# Tuning a minibinder against a Thermocrinis DUF86 protein

The starting design was an 85-residue helical minibinder that rested mainly its third and fourth helices against the target, a DUF86 domain-containing protein from Thermocrinis. Every structure and binding effect described here is a prediction, and any of them may be mistaken.

Target sequence: MSKKRKDWRLYLLDMLECIKRIENYVEGLSYEQFLMDDKTKDAVVRNIEIIGEAARNIPKEIQTRYSHIPWAEIISTRHVIAHDYFDLDYEIIWSIIVQDIPVLKRELELILKEINNQPSFDL

Starting binder: MRLDPSLSPAEKIAEILRVVEERFPEYVAKVEERLGGPVYDPEEAGPLGNMALFYVFSGIAREAPPEVREELKELLRVYRRSLEQ

The two are predicted to dock like this:
């Protein structure tokens, strides 16, 4: 039995909480409204970074079991603020919000459901 | 360039990543080494394709000269415009 299962499950819950916050922050906004709302942009970016940090703490064994989830890409989002690469960050961030976040939410919910249905699931 | 408006969002992302691989293979190879696999899979559009774009573009931009960064910006603008249709 792995002592990591309780700890990493909390990171999954952290990711889901951040997703729900992002959804709430952008509810009803167009991209243009998002671009003009500095507070919402900062809040979304912060929560995306937290999702990436939480994903980094998911054990490699779990990442391998759910390898259809692109963990390396998710983890890379923890550096959004730290990288001033170019102006396109908000175009990609908006596409992540609208297209990727709903998919990630469903995938994480499926993991939690599977774990709860298999008490012997342990790494 | 212009993306086929009939492509799904996932197919558009795959096409952008294919173009990036054709144009910047040495930079893409470094990203693929860290990823442990190809940045582009023509049979799998991949869930979370925009995070994949972010990962690849950020990885290239970190080491790329300004002219490569400008080409990446242009490709993202092409992608973005295709979603508005």
């Amino acid at each position: 039995m792995s002592k990591k299962r309780k700890d990493w499950r909390l990171y999954l819950l952290d990711m889901l909480e951040c997703i729900k916050r992002i959804e709430n922050y952008v509810e009803g906004l167009s991209y243009e409204q998002f671009l003009m709302d500095d507070k919402t942009k900062d809040a979304v970016v912060r929560n995306i970074e937290i999702i990436g940090e939480a994903a980094r703490n998911i054990p490699k064994e779990i990442q391998t079991r759910y390898s259809h989830i692109p963990w390396a890409e998710i983890i890379s989002t923890r550096h959004v603020i730290a990288h001033d690469y170019f102006d396109l960050d908000y175009e990609i961030i908006w596409s992540i919000i609208v297209q990727d976040i709903p998919v990630l939410k469903r995938e994480l919910e499926l993991i939690l459901k599977e774990i709860n249905n298999q008490p012997s699931f342990d790494l | 360039m212009r993306l086929d408006p009939s492509l799904s969002p996932a197919e558009k992302i795959a096409e952008i990543l294919r173009v990036v691989e054709e144009r910047f293979p040495e930079y893409v190879a470094k990203v693929e080494e860290r990823l442990g696999g190809p940045v582009y899979d023509p049979e799998e559009a991949g869930p979370l394709g925009n995070m994949a774009l972010f990962y690849v573009f950020s990885g290239i931009a970190r080491e790329a000269p300004p002219e490569v960064r400008e080409e990446l910006k242009e490709l993202l603008r092409v992608y973005r415009r295709s979603l508005e249709q």

At the start of the binder's helix 3, Leu48, Asn50 and Met51 gathered around the target's Asp100. Further along, Phe54 lay against the target's Val80, Ile92 and Ile96, and Tyr55 against its Glu73 and Ser76. From helix 4, Lys73 and Leu76 reached the target loop carrying Phe86 and Leu88, while Arg80 sat by the target's Glu91.

A script chose the mutations. Each variant was built on and compared with the baseline, meaning the best design up to that point.

## P38R

Swapping the binder's loop residue Pro38 for arginine raised predicted affinity. Neither side chain kept up a contact with the target. Elsewhere, the binder's Met51 picked up the target's Glu73 and Thr77, so the effect may have been indirect, though the contacts do not show how. P38R entered the baseline.

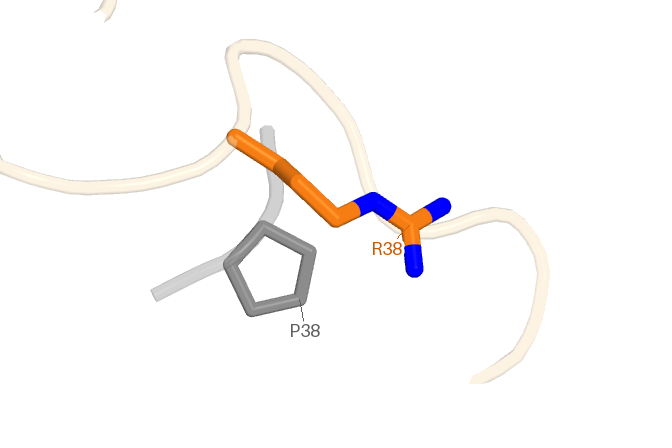
P38R, with the old side chain in gray and the new one in orange; target residues, blue in these close-ups, are too distant to appear here. Throughout, dashed lines are the polar contacts of just the one model drawn; the text goes by what most predictions agree on, which may be fewer bonds.

## S58D/R80T

With S58D in helix 3 and R80T in helix 4, predicted affinity was lower, and the binder could not be placed on the target with confidence. In the baseline, Ser58 had grazed the target's Tyr85, while Arg80 lay against the target's Tyr31 and formed a salt bridge with its Glu91. Without a reliable structure, the new contacts are unknown and neither mutation can be singled out. Both were dropped.

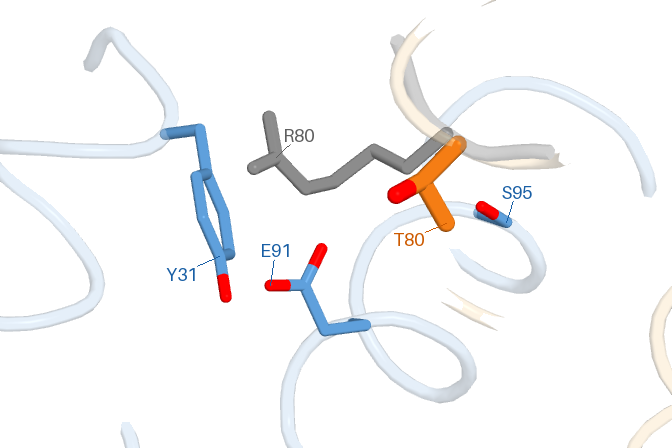
R80T near the target's Tyr31, Glu91 and Ser95, with the variant overlaid on the earlier design's pose.

## P9H/R80L

Pairing P9H in helix 1 with R80L gave higher predicted affinity. Pro9 had only brushed the target's Gln99, whereas histidine settled against it. Leu80 gave up arginine's salt bridge and its contact with the target's Tyr31, but still leaned on Glu91.

The salt bridge was evidently dispensable in this combination, perhaps because exposed charge pairs gain little over contact with water. Either mutation could have supplied the improvement, and both were kept.

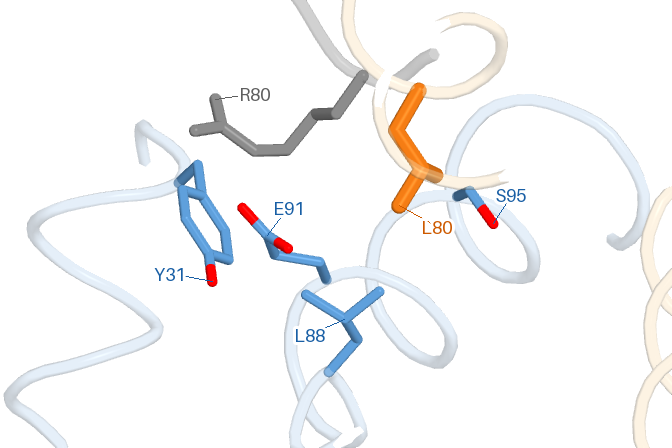
R80L alongside the target's Tyr31, Leu88, Glu91 and Ser95.

## N50V/E63M

Predicted affinity rose again with N50V and E63M, both in helix 3. Asn50 had touched the target's Asp100 and hydrogen-bonded to the backbone of its Ser95. Valine lost the bond to Ser95 but nestled among the target's Ser95, Ile96, Gln99 and Asp100, keeping the binder's backbone hydrogen bond to Asp100. The neighboring Gly49 added a backbone bond to that same aspartate.

Position 63 had no lasting contact before or after. That makes the snug, nonpolar valine the likelier contributor, although it was never tested alone. The pair was carried forward.

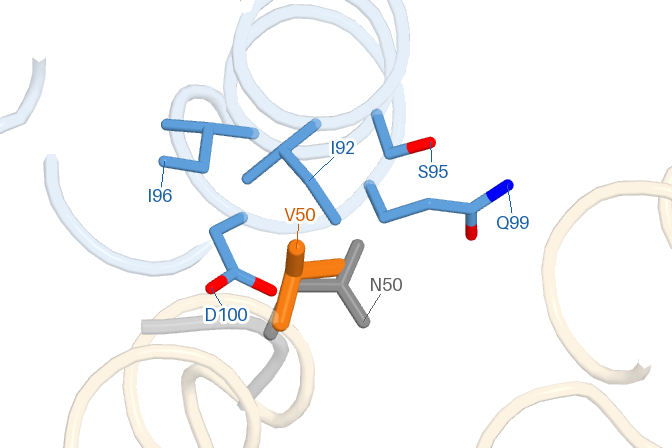
N50V among the target's Ile92, Ser95, Ile96, Gln99 and Asp100.

## F54I

F54I, in the middle of helix 3, increased predicted affinity. By this stage Phe54 lay against the target's Ser76 and Val80, having lost touch with Ile92. Isoleucine bridged Val80 and Ile92, and the binder's Tyr79 gained a hydrogen bond to the target's Ser95. A compact, branched side chain probably suited this aliphatic patch better than a flat ring did. Ile54 joined the baseline.

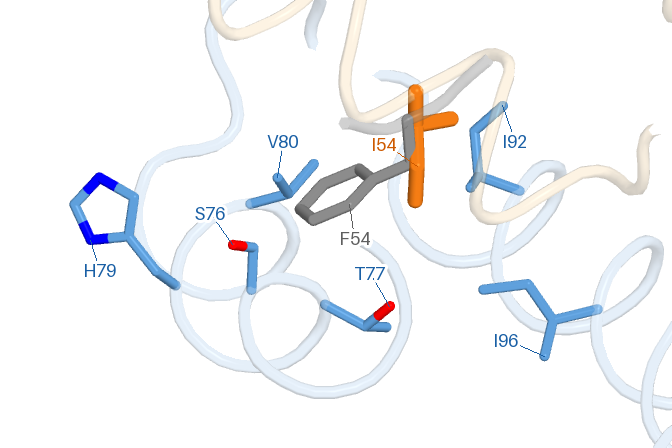
F54I with the target's Ser76, Thr77, His79, Val80, Ile92 and Ile96.

## L80N

Putting asparagine in place of the binder's Leu80 made predicted affinity much lower. Leucine had been resting on the target's Glu91 and Ile92. Asparagine stayed with Glu91 and hydrogen-bonded to Ser95, but no longer reached Ile92. The binder's Tyr79 meanwhile lost its own bond to Ser95, and Leu76 parted from the target's Leu88.

The new polar contact apparently could not repay the lost hydrophobic packing, so leucine stayed.

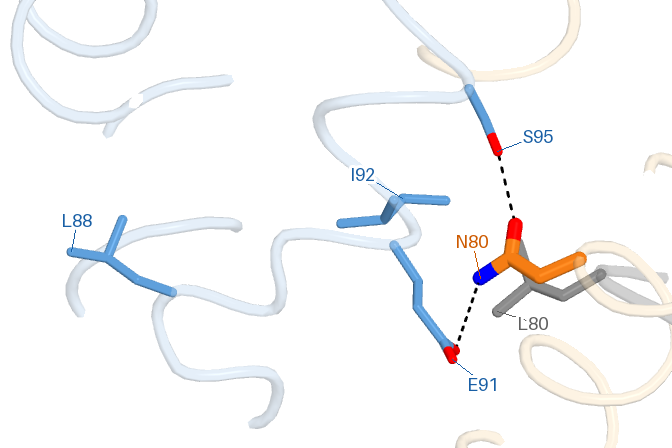
L80N beside the target's Leu88, Glu91, Ile92 and Ser95.

## I54Y

The I54Y variant had lower predicted affinity. Tyrosine touched the target's Val80 and Ile92, as isoleucine had, and added a hydrogen bond to its Asp89. However, the bond between the binder's Tyr79 and the target's Ser95 disappeared. Both aromatic residues at position 54 had now trailed isoleucine, which suggests that a ring is an awkward fit here even when it finds a polar partner. Ile54 was retained.

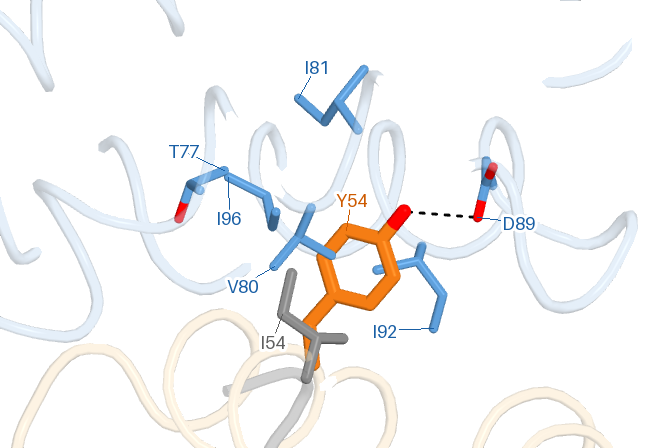
I54Y surrounded by the target's Thr77, Val80, Ile81, Asp89, Ile92 and Ile96.

## G49Q

Predicted affinity fell sharply with G49Q, at the start of helix 3. Gly49 had been only lightly in touch with the target's Asp100 in this baseline, and glutamine made a backbone hydrogen bond to it. Further away, the binder's Arg77 gained salt bridges to the target's Asp89 and Glu91, while His9 lost the target's Gln99, and Ala61 and Leu72 lost its Phe86.

The local contacts do not explain so large a drop. Possibly the start of the helix needs glycine's small size or backbone freedom to seat the rest of the binder. Glycine remained.

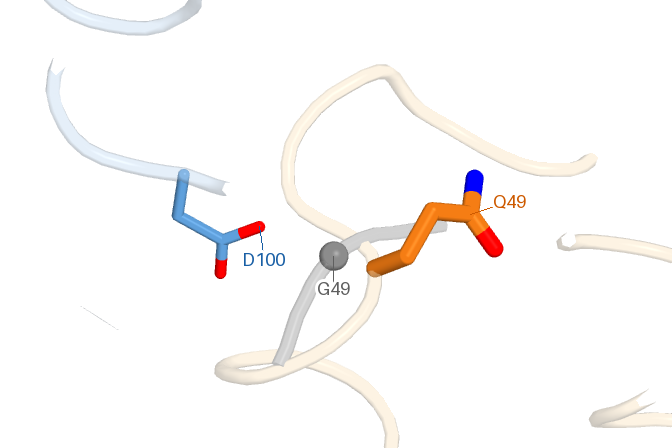
G49Q next to the target's Asp100.

## A52V

A52V, in the first turn of helix 3, brought higher predicted affinity. Alanine had only just reached the target's Glu73. Valine lay against both Glu73 and Pro70, and the binder's Met51 regained side-chain contact with the target's Asp100. The two extra methyl groups probably filled spare room beside the proline ring and the nonpolar stem of the glutamate. The baseline took on Val52.

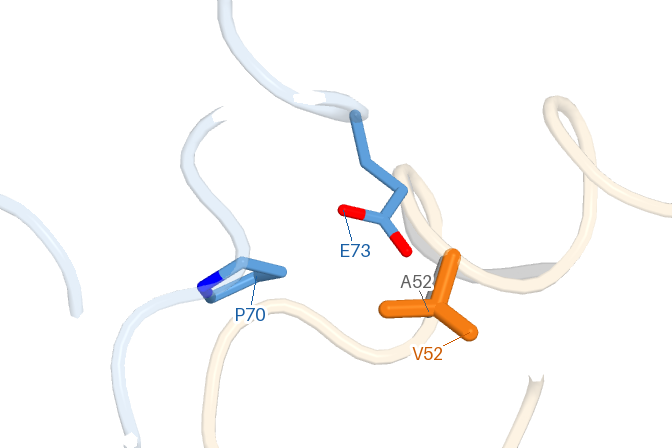
A52V facing the target's Pro70 and Glu73.

## A45P/P65G/E84Q

Two loop mutations, A45P and P65G, came with E84Q at the end of helix 4, and together they raised predicted affinity. Neither loop position held a contact with the target in either form. Glu84 had sat close to the target's Glu91, negative charge beside negative charge, and the neutral glutamine merely skimmed it.

Relief of that repulsion is a plausible reason for the gain, but the loop changes could also have mattered by altering the binder's flexibility. All three were adopted.

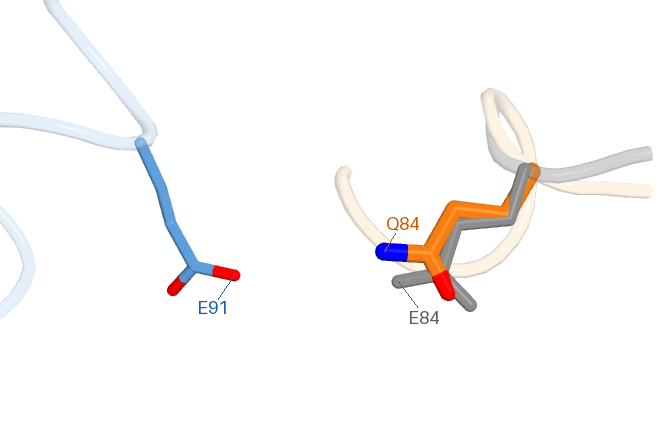
E84Q near the target's Glu91.

## F57W

Enlarging Phe57 in helix 3 to tryptophan lowered predicted affinity by a wide margin. Phenylalanine had lain against the target's Phe86, whereas tryptophan met Tyr85 instead. The binder's Ala61 and Arg69 both lost Tyr85, and its Leu35 lost the target's Glu73. The larger ring system seems to have upset the fit around the target's aromatic loop, and new contacts elsewhere did not compensate. Phe57 was kept.

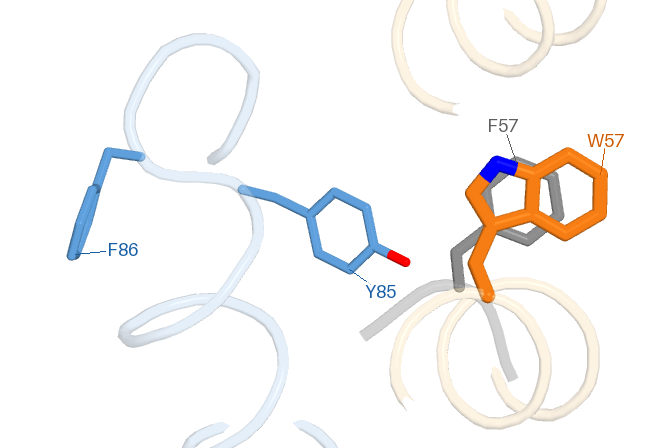
F57W with the target's Tyr85 and Phe86.

## K73T

K73T, in helix 4, left predicted affinity about the same. The binder's lysine had stretched along the target's Phe86 and hydrogen-bonded to its backbone. The shorter threonine made only glancing contact with Phe86 and Leu88. The lysine's interactions therefore seem to have been worth less than their appearance suggested. With nothing gained, the baseline kept Lys73.

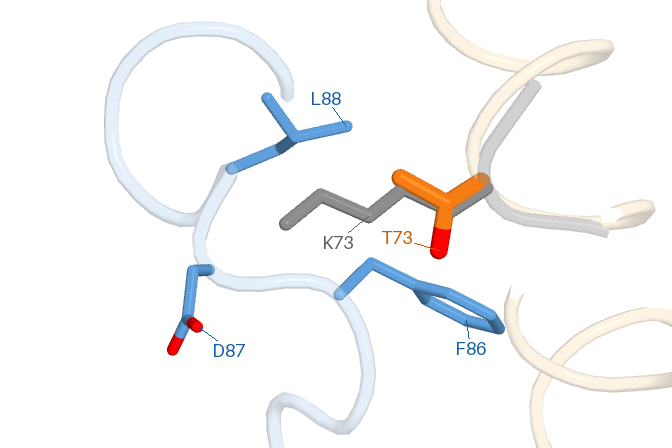
K73T by the target's Phe86, Asp87 and Leu88.

## Y55F

Removing the hydroxyl from Tyr55 in helix 3, through Y55F, reduced predicted affinity. Phenylalanine kept tyrosine's contacts with the target's Glu73 and Ser76 and added Ala72. Further along, the binder's Phe57 lost the target's Phe86, and Ala61 and Arg69 lost its Tyr85.

The hydroxyl had shown no hydrogen bond to the target, so its role is uncertain. It may have suited this fairly polar surface or helped position the helix. Tyrosine stayed.

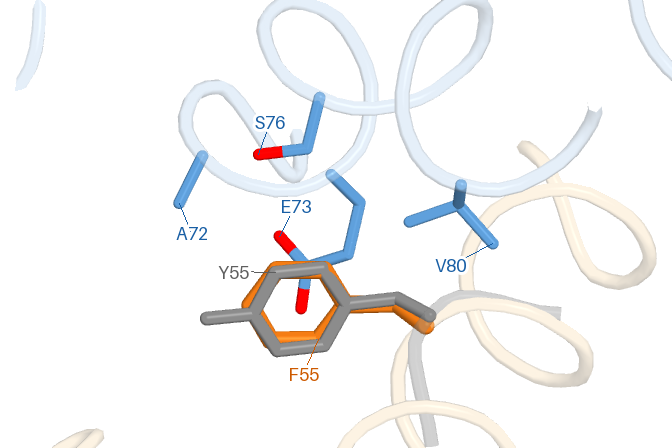
Y55F against the target's Ala72, Glu73, Ser76 and Val80.

## S58F

Predicted affinity was essentially unchanged by S58F. The binder's serine had touched the target's Val80, and phenylalanine extended that contact to His83 and Tyr85. At the same time, the binder's Tyr79 lost its hydrogen bond to the target's Ser95. There was apparently room for a ring, but the added surface brought no net benefit, and Ser58 remained.

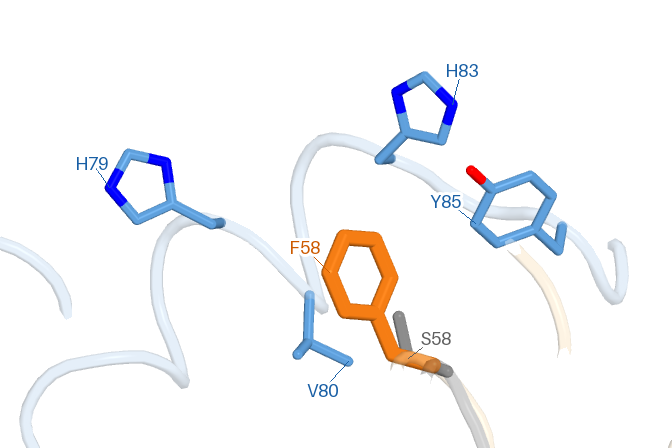
S58F near the target's His79, Val80, His83 and Tyr85.

## G49R/M51I

Combining G49R and M51I at the start of helix 3 gave lower predicted affinity. Both positions kept their backbone hydrogen bonds to the target's Asp100, and arginine formed no salt bridge with it. Ile51 preserved methionine's contacts with the target's Ile74 and Asp100, and added Glu73 and Ile96. Yet the binder's Phe57, Ala61 and Arg69 lost their hold on the target's Tyr85 and Phe86.

Given the G49Q result, replacing glycine is a reasonable suspect, but M51I was not tested separately. Neither was adopted.

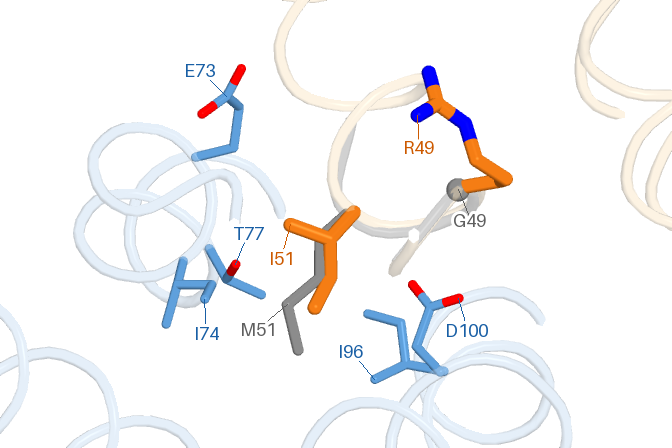
M51I and G49R with the target's Glu73, Ile74, Thr77, Ile96 and Asp100.

## L72Y

With L72Y in helix 4, predicted affinity was far lower. Leucine had pressed against the target's Phe86, while tyrosine found no stable partner on the target. The binder's Phe57 also lost Phe86, and its Leu35 and Pro47 came away from the target's Glu73 and His68. The bulkier residue may have distorted the hydrophobic seat that Leu72 and Phe57 provided for Phe86. Leu72 was left in place.

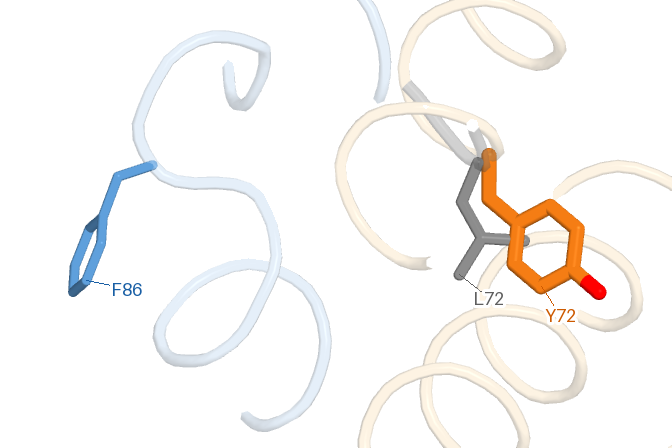
L72Y and the target's Phe86.

## The final design

The best design overall was the baseline reached with A45P/P65G/E84Q. Relative to the start, it carried P9H/P38R/A45P/N50V/A52V/F54I/E63M/P65G/R80L/E84Q. Its predicted affinity was far higher than the starting design's, and its interface was modelled with confidence.

Final binder: MRLDPSLSHAEKIAEILRVVEERFPEYVAKVEERLGGRVYDPEEPGPLGVMVLIYVFSGIARMAGPEVREELKELLRVYLRSLQQ

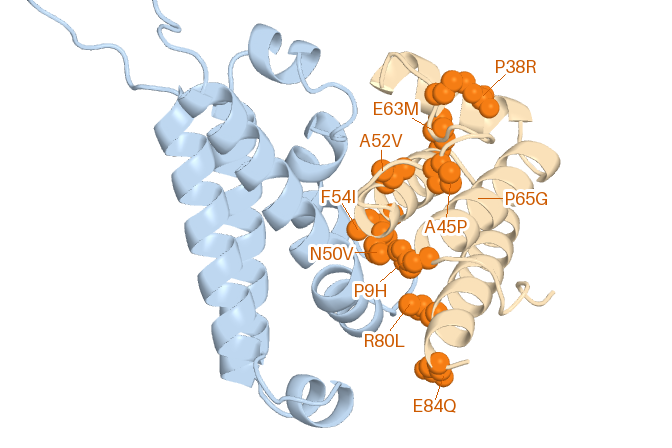
The final complex, with the target in pale blue, the binder in pale orange and the side chains that differ from the start as orange spheres.

## What this target wants

Around the target's Asp100, the predictions favor a binder helix that presents its opening backbone for hydrogen bonding, with glycine at position 49. Nonpolar side chains surround this anchor: Leu48, Val50 and Met51, with Val52 reaching the target's Pro70 and Glu73. Of these, only Val52 was tested on its own.

Over the target's Val80 and Ile92, they favor medium-sized aliphatic residues, with isoleucine at binder position 54 and leucine at 80. Tyrosine is preferred to phenylalanine at 55. A neutral residue at 84 may help by avoiding repulsion from the target's Glu91.

At the target's Tyr85 and Phe86 loop, the predictions favor keeping Phe57 and Leu72, since larger aromatic replacements were very costly. Binder positions 58 and 73 look more tolerant, accepting phenylalanine and threonine respectively.

The changes to avoid are long side chains at 49, rings at 54, extra bulk beside the target's Phe86, and trading hydrophobic packing at 80 for a hydrogen bond. Several variants gained a local contact while losing others across the interface, so the predictions favor side chains that fill available space without disturbing the rest of the fit.